# Side-chain swaps in an antibody against phosphocarrier protein HPr

Target, phosphocarrier protein HPr: MSEANGQPLVRELPILNKKGLHARASAKFVQTVENFPDAEVKVTRNGETVHGSSIMGLMMLSAGIGSSITVETSGAQAAEAMAAIEALLADRFHEEE

Starting antibody Fv, numbered sequentially along each chain: VH: QVQLVQSGAEVKKPGSSVKVSCKASGGSINQFPISWVRQAPGQGLEWMGWIFRAPGVTNYAQKFQGRVIITADESSNTAYMELNSLKSEDTAVYYCAKVQLIPSSATSGYYILFLDIWGQGTMVTVSS VL: DIVLTQTPLSLPVSLGDQASISCRSSQSLVDSDGNNYLHWYLQKPGQSPKLLIYKASERASGVPDRFSGSGSGTDFTLKISRVEAEDLGVYFCSQAEFMSPFTFGAGTKLELK

All structures and binding effects here were predicted by computation, not measured.

## 1. Heavy F52W + A54S

Against the baseline, initially the starting design, heavy F52W + A54S was predicted to leave a far poorer binder. In CDR-H2, Phe52 had rested on target Phe36, Ala83 and Ala84, and Ala54 on target Asn35 and Phe36. The mutant could not be placed reliably, so its contacts were unknown. A larger ring and an added hydroxyl may have suited this mostly nonpolar patch poorly.

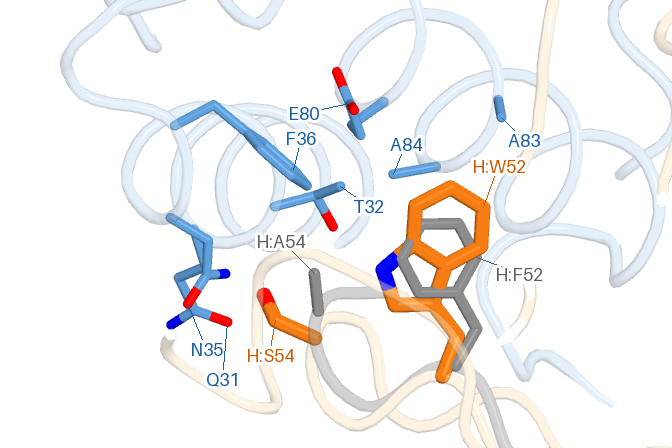
Heavy F52W + A54S laid onto the baseline pose near target Asn35, Phe36, Ala83 and Ala84, with old side chains gray, new ones orange and target residues blue. These views use one predicted model apiece and draw its polar contacts as dashes; only those that persist from model to model count as bonds in the text.

## 2. Heavy Q31R + P55A

Heavy Q31R + P55A was flagged as probably binding far more loosely than the baseline. In CDR-H1, Arg31 kept glutamine's hydrogen bond to the backbone of target Asn35, but traded the Gln77 bond and Phe36 contact for packing against Asn35 and Pro37. In CDR-H2, Ala55 retained target Ala84 but lost proline's contacts with Ala87, Leu88 and His94. Heavy Val57 also left the target. Arginine may have been too long for its site, though neither swap was isolated.

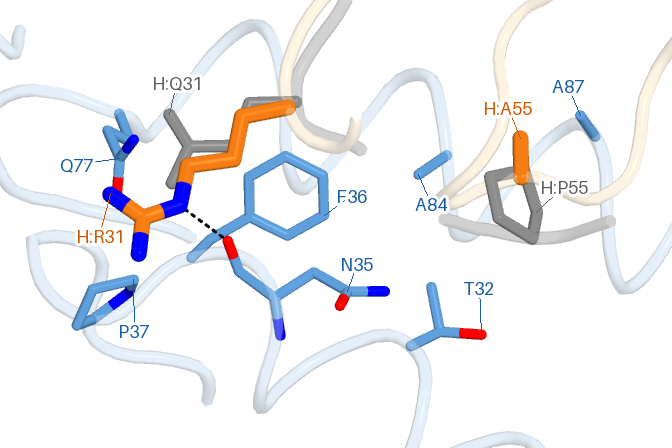
Heavy Q31R + P55A near target Asn35, Phe36, Pro37, Gln77 and Ala84.

## 3. Heavy P55A + A106P + Y110V

The mutant with heavy P55A + A106P + Y110V was predicted to underperform the baseline by a wide margin. Ala55 again touched only target Ala84. In CDR-H3, Pro106 preserved alanine's backbone bond with target Val10, Val110 gave up tyrosine's faint contact with target Arg11, and heavy Ser108 lost its bond to that arginine. Both loops had shed contacts, leaving no single swap to blame.

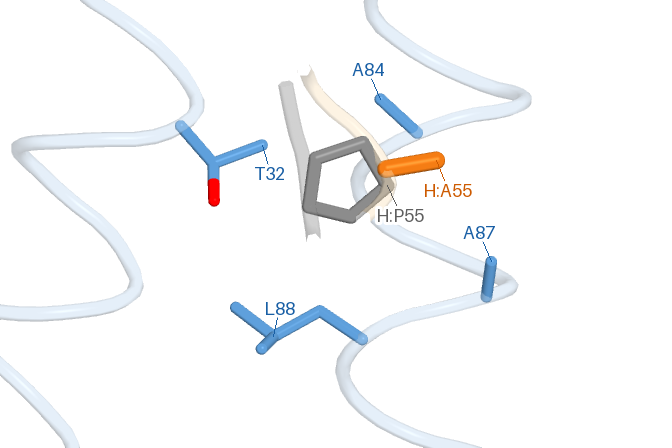
Heavy P55A near target Ala84, Ala87 and Leu88.

## 4. Heavy G56S + S108N

With heavy G56S + S108N, the modelled complex seemed about as tightly bound, and the baseline stayed. In CDR-H2, Ser56 made a backbone hydrogen bond to target His94, which glycine had only grazed. In CDR-H3, Asn108 lost serine's backbone bond to target Arg11. Nearby, light Phe98 gained target Ala87 while heavy Pro55 and Tyr111 shed some contacts. Gains and losses may have cancelled.

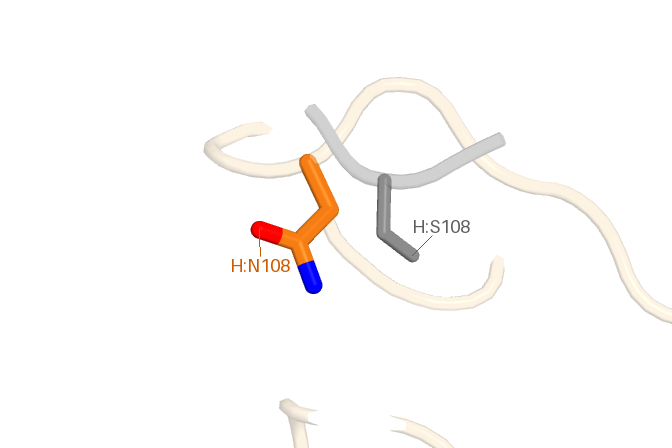
Heavy S108N, with no target residue close enough to draw.

## 5. Heavy I102K + Y110N

Heavy I102K + Y110N was predicted to leave binding about unchanged against the baseline, and was not kept. Neither isoleucine nor lysine at 102 held the target, and Asn110 only brushed target Arg11, as tyrosine had. Heavy Pro55 lost target Ala87. These CDR-H3 positions probably accepted polar side chains because they contributed little direct contact.

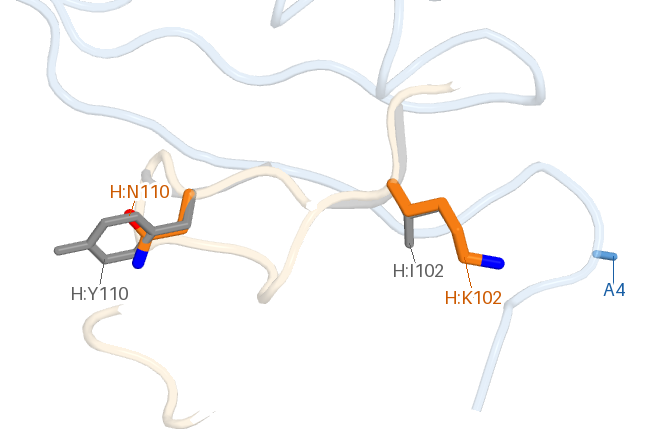
Heavy I102K + Y110N near target Ala4.

## 6. Heavy P55A + L101I

Heavy P55A + L101I was flagged as probably tighter and became the baseline. This time Ala55 kept target Ala84, Leu88 and the backbone bond to His94, giving up only Ala87. In CDR-H3, Ile101 covered target Ala83 as leucine had. Heavy Gly56 gained a backbone bond to target His94, and light Phe98 reached Glu86 and Ala87, although heavy Tyr111 lost its bond to the Ala83 backbone.

The branched isoleucine may have resettled the loops against the helix. P55A had also appeared in two mutants with much weaker predicted binding, so its accompanying swaps evidently mattered.

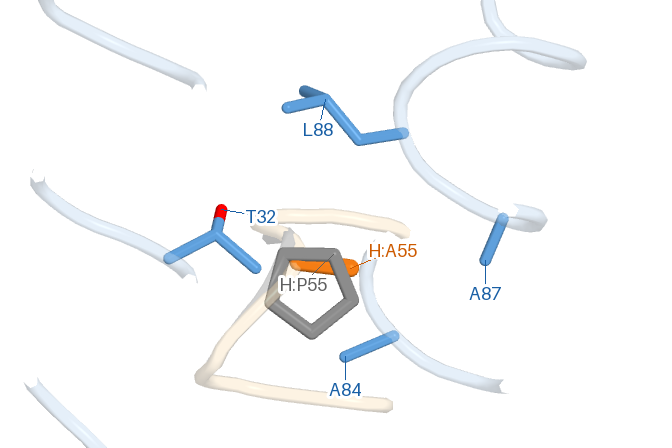
Heavy P55A near target Ala84, Ala87 and Leu88.

## 7. Heavy P103N + light F98N

The mutant with heavy P103N + light F98N was expected to bind far less well than the baseline. In CDR-H3, Asn103 kept target Leu9 but exchanged proline's Ala79 contact for Ala4 and a bond to the Gln7 backbone. In CDR-L3, Phe98 had covered target Ala83, Glu86 and Ala87, whereas asparagine merely grazed Arg11. Heavy Ser105 and Ala106 also lost their backbone bonds to the target strand. Small polar amides were probably poor substitutes for these nonpolar rings.

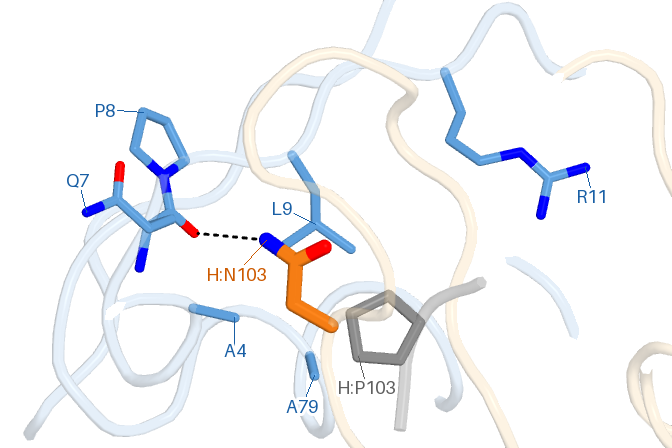
Heavy P103N near target Ala4, Gln7, Leu9 and Ala79.

## 8. Heavy I34V + A106P + light M99L

With heavy I34V + A106P + light M99L, the complex was predicted to be more tightly bound, and all three swaps were carried forward. Position 34 in CDR-H1 stayed off the target, Pro106 kept the backbone bond with target Val10, and Leu99 in CDR-L3 replaced methionine against target Ala87. Unchanged contacts could not explain the gain. Proline and leucine might have reduced flexibility, but A106P had not guaranteed a benefit in mutant 3.

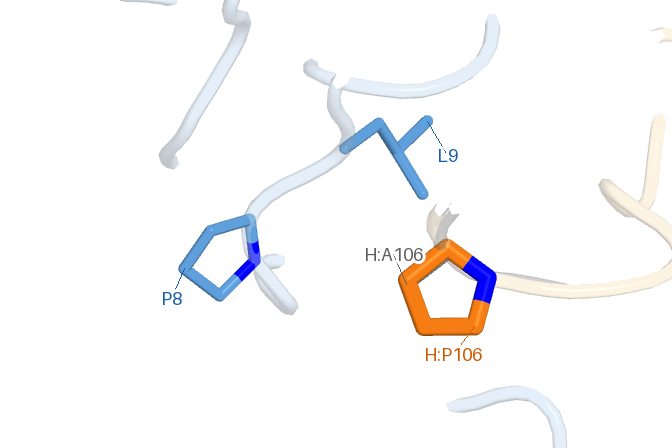
Heavy A106P near target Pro8 and Leu9.

## 9. Heavy I102R + light F98N

Against the baseline, heavy I102R + light F98N was predicted to give a much poorer binder. Arg102, like isoleucine, made no lasting contact. Asn98 abandoned target Ala83, Glu86 and Ala87, and heavy Ser108 lost its bond to target Arg11. Since a positive charge at 102 had been tolerated in mutant 5, losing the phenyl ring was the likelier cause.

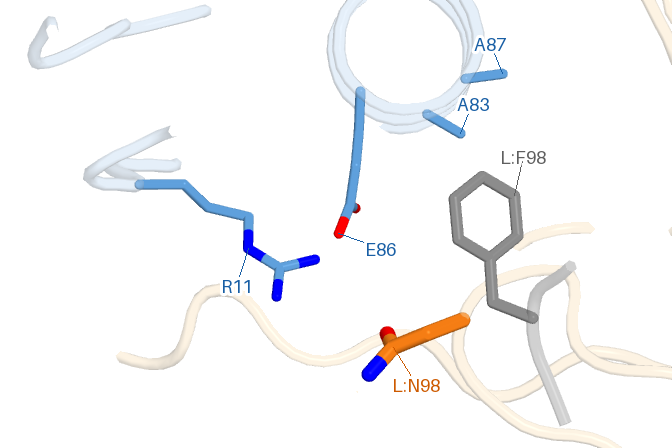
Light F98N near target Arg11, Ala83, Glu86 and Ala87.

## 10. Heavy S105M + P106I + T107I

Heavy S105M + P106I + T107I was flagged as probably looser than the baseline. Met105 traded serine's backbone bond to target Arg11 for contact with Leu9, and Ile106 lost proline's bond with target Val10. Position 107 remained marginal, while heavy Ser108 also released Arg11. Bulky hydrophobic side chains may have reshaped this CDR-H3 tip, pulling its backbone away from the strand.

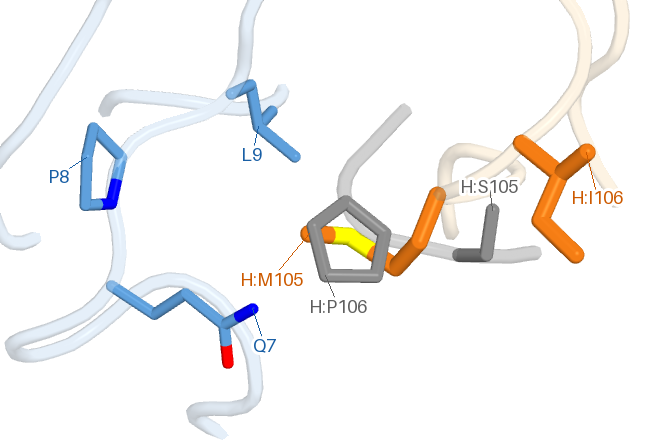
Heavy S105M + P106I near target Gln7, Pro8 and Leu9, with the old binder laid onto the new pose.

## 11. Heavy F52H + S108T

The mutant with heavy F52H + S108T was predicted to fall far short of the baseline. His52 kept target Ala84 but lost phenylalanine's contacts with Phe36 and Ala83. Thr108 preserved the backbone bond to target Arg11, which pointed to position 52 as the likelier cause. Together with mutant 1, this suggested a site suited to phenylalanine, with tryptophan too large and histidine too small or polar.

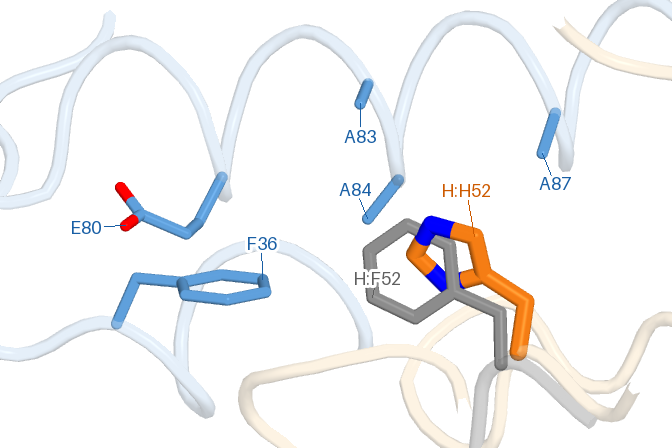
Heavy F52H near target Phe36, Ala83 and Ala84.

## 12. Heavy V57K + light F98V

With heavy V57K + light F98V, the modelled complex seemed far more loosely bound. In CDR-H2, Lys57 kept target Ala87 but lost valine's contact with Asp91, forming no salt bridge despite the opposite charges. Val98 no longer reached the target, and heavy Ala54, Ala55 and Gly56 lost backbone bonds to target Thr32 or His94. New contacts with target Glu80 and a salt bridge from light Lys55 to target Glu3 apparently did not compensate. Position 98 seemed to need size as well as hydrophobicity.

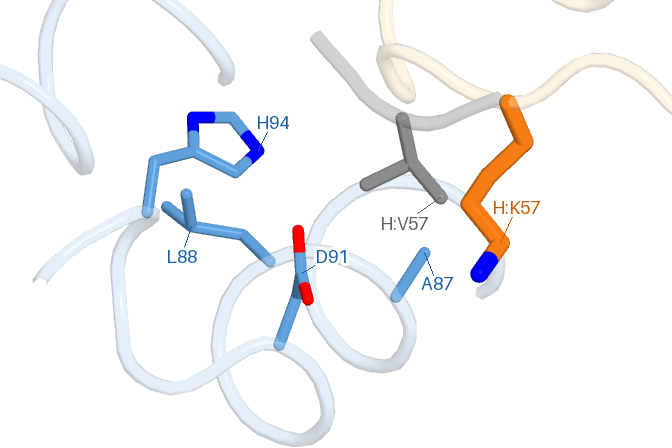
Heavy V57K near target Ala87 and Asp91.

## 13. Heavy Y111Q + light K55W

Against the baseline, heavy Y111Q + light K55W was predicted to weaken binding sharply. In CDR-H3, Tyr111 had hydrogen-bonded to target Arg11 and Glu86 while lying against both and Ala83. Glutamine held none of these, the pose moved, and heavy Ser108 released Arg11. Light position 55 in CDR-L2 had no stable contact before or after. The likelier cause was losing tyrosine, whose ring and hydroxyl had linked strand and helix.

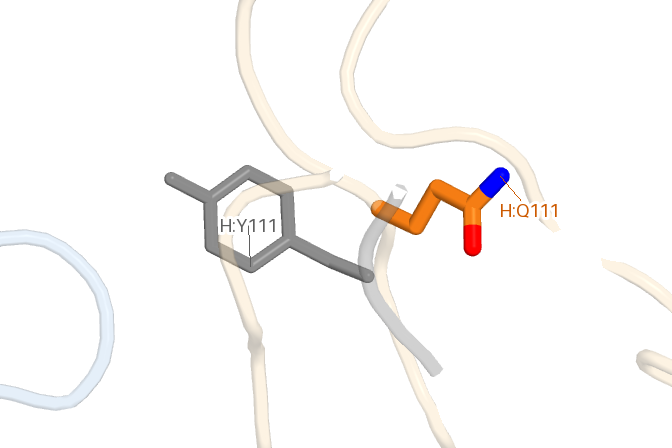
Heavy Y111Q with the old binder laid onto the new pose and no target residue close enough to draw.

## 14. Heavy G56Y + light L99P

Heavy G56Y + light L99P was flagged as probably much looser than the baseline. Tyr56 kept the backbone bond to target His94, leaned against that residue and added a bond to target Gln31. However, Pro99 lost leucine's contact with target Ala87, light Phe98 lost Glu86, and heavy Phe52 lost Phe36. Proline may have distorted CDR-L3, or tyrosine may have displaced CDR-H2.

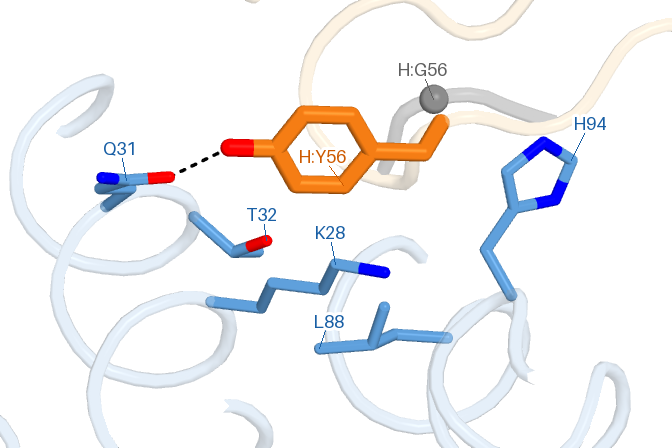
Heavy G56Y near target Gln31 and His94.

## 15. Heavy P33I + G56K

The mutant with heavy P33I + G56K was predicted to outbind the baseline and replaced it. Position 33 in CDR-H1 stayed clear of the target. Lys56 kept glycine's backbone bond to target His94 and added packing there. Heavy Pro106 gained a backbone bond to target Arg11, while Tyr111 stopped lying against it. Lysine's flexible chain may have fitted more easily than tyrosine's ring, though an indirect effect of Ile33 was also possible.

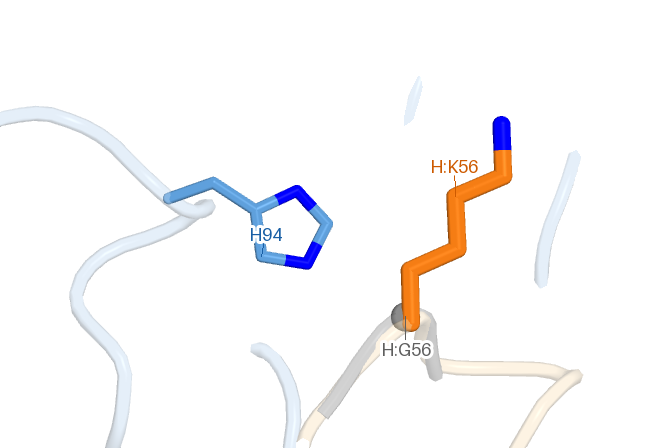
Heavy G56K near target His94.

## The final design

The best design carried heavy P33I + I34V + P55A + G56K + L101I + A106P and light M99L. Its interface was modelled with confidence, and it was predicted to bind far better than the start.

Final sequence: VH: QVQLVQSGAEVKKPGSSVKVSCKASGGSINQFIVSWVRQAPGQGLEWMGWIFRAAKVTNYAQKFQGRVIITADESSNTAYMELNSLKSEDTAVYYCAKVQIIPSSPTSGYYILFLDIWGQGTMVTVSS VL: DIVLTQTPLSLPVSLGDQASISCRSSQSLVDSDGNNYLHWYLQKPGQSPKLLIYKASERASGVPDRFSGSGSGTDFTLKISRVEAEDLGVYFCSQAEFLSPFTFGAGTKLELK

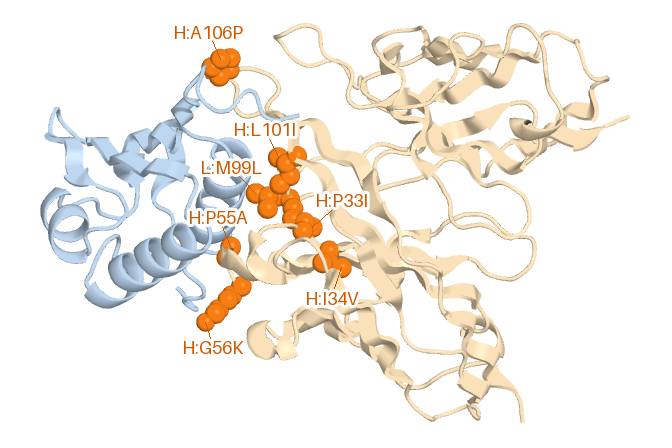
The whole final complex, with the target pale blue, the binder pale orange and side chains that differ from the start as orange spheres.

## What HPr wants from a binder

The predictions favored nonpolar cover over the target's helical Ala83, Ala84 and Ala87. This came from phenylalanines at heavy 52 and light 98, supported by aliphatic side chains at heavy 55, 57 and 101 and light 99. They also favored heavy Tyr111 against target Ala83 and Glu86, and heavy Pro103 against Leu9 and Ala79.

Around that core, the favored design bonded heavy Asn30 and Gln31 to target Asn35, and kept a small Ala54 beside Phe36. Backbone bonds ran from heavy 55 and 56 to target His94, and from a compact CDR-H3 tip at 105, 106 and 108 to Val10 and Arg11.

Since swaps always came in groups, individual preferences remained inferences. The predictions argued against replacing the three core aromatics or loading the CDR-H3 tip with bulky hydrophobic residues. More tentatively, they disfavored arginine at heavy 31, lysine at heavy 57, proline at light 99, and new polar contacts gained at the expense of the core.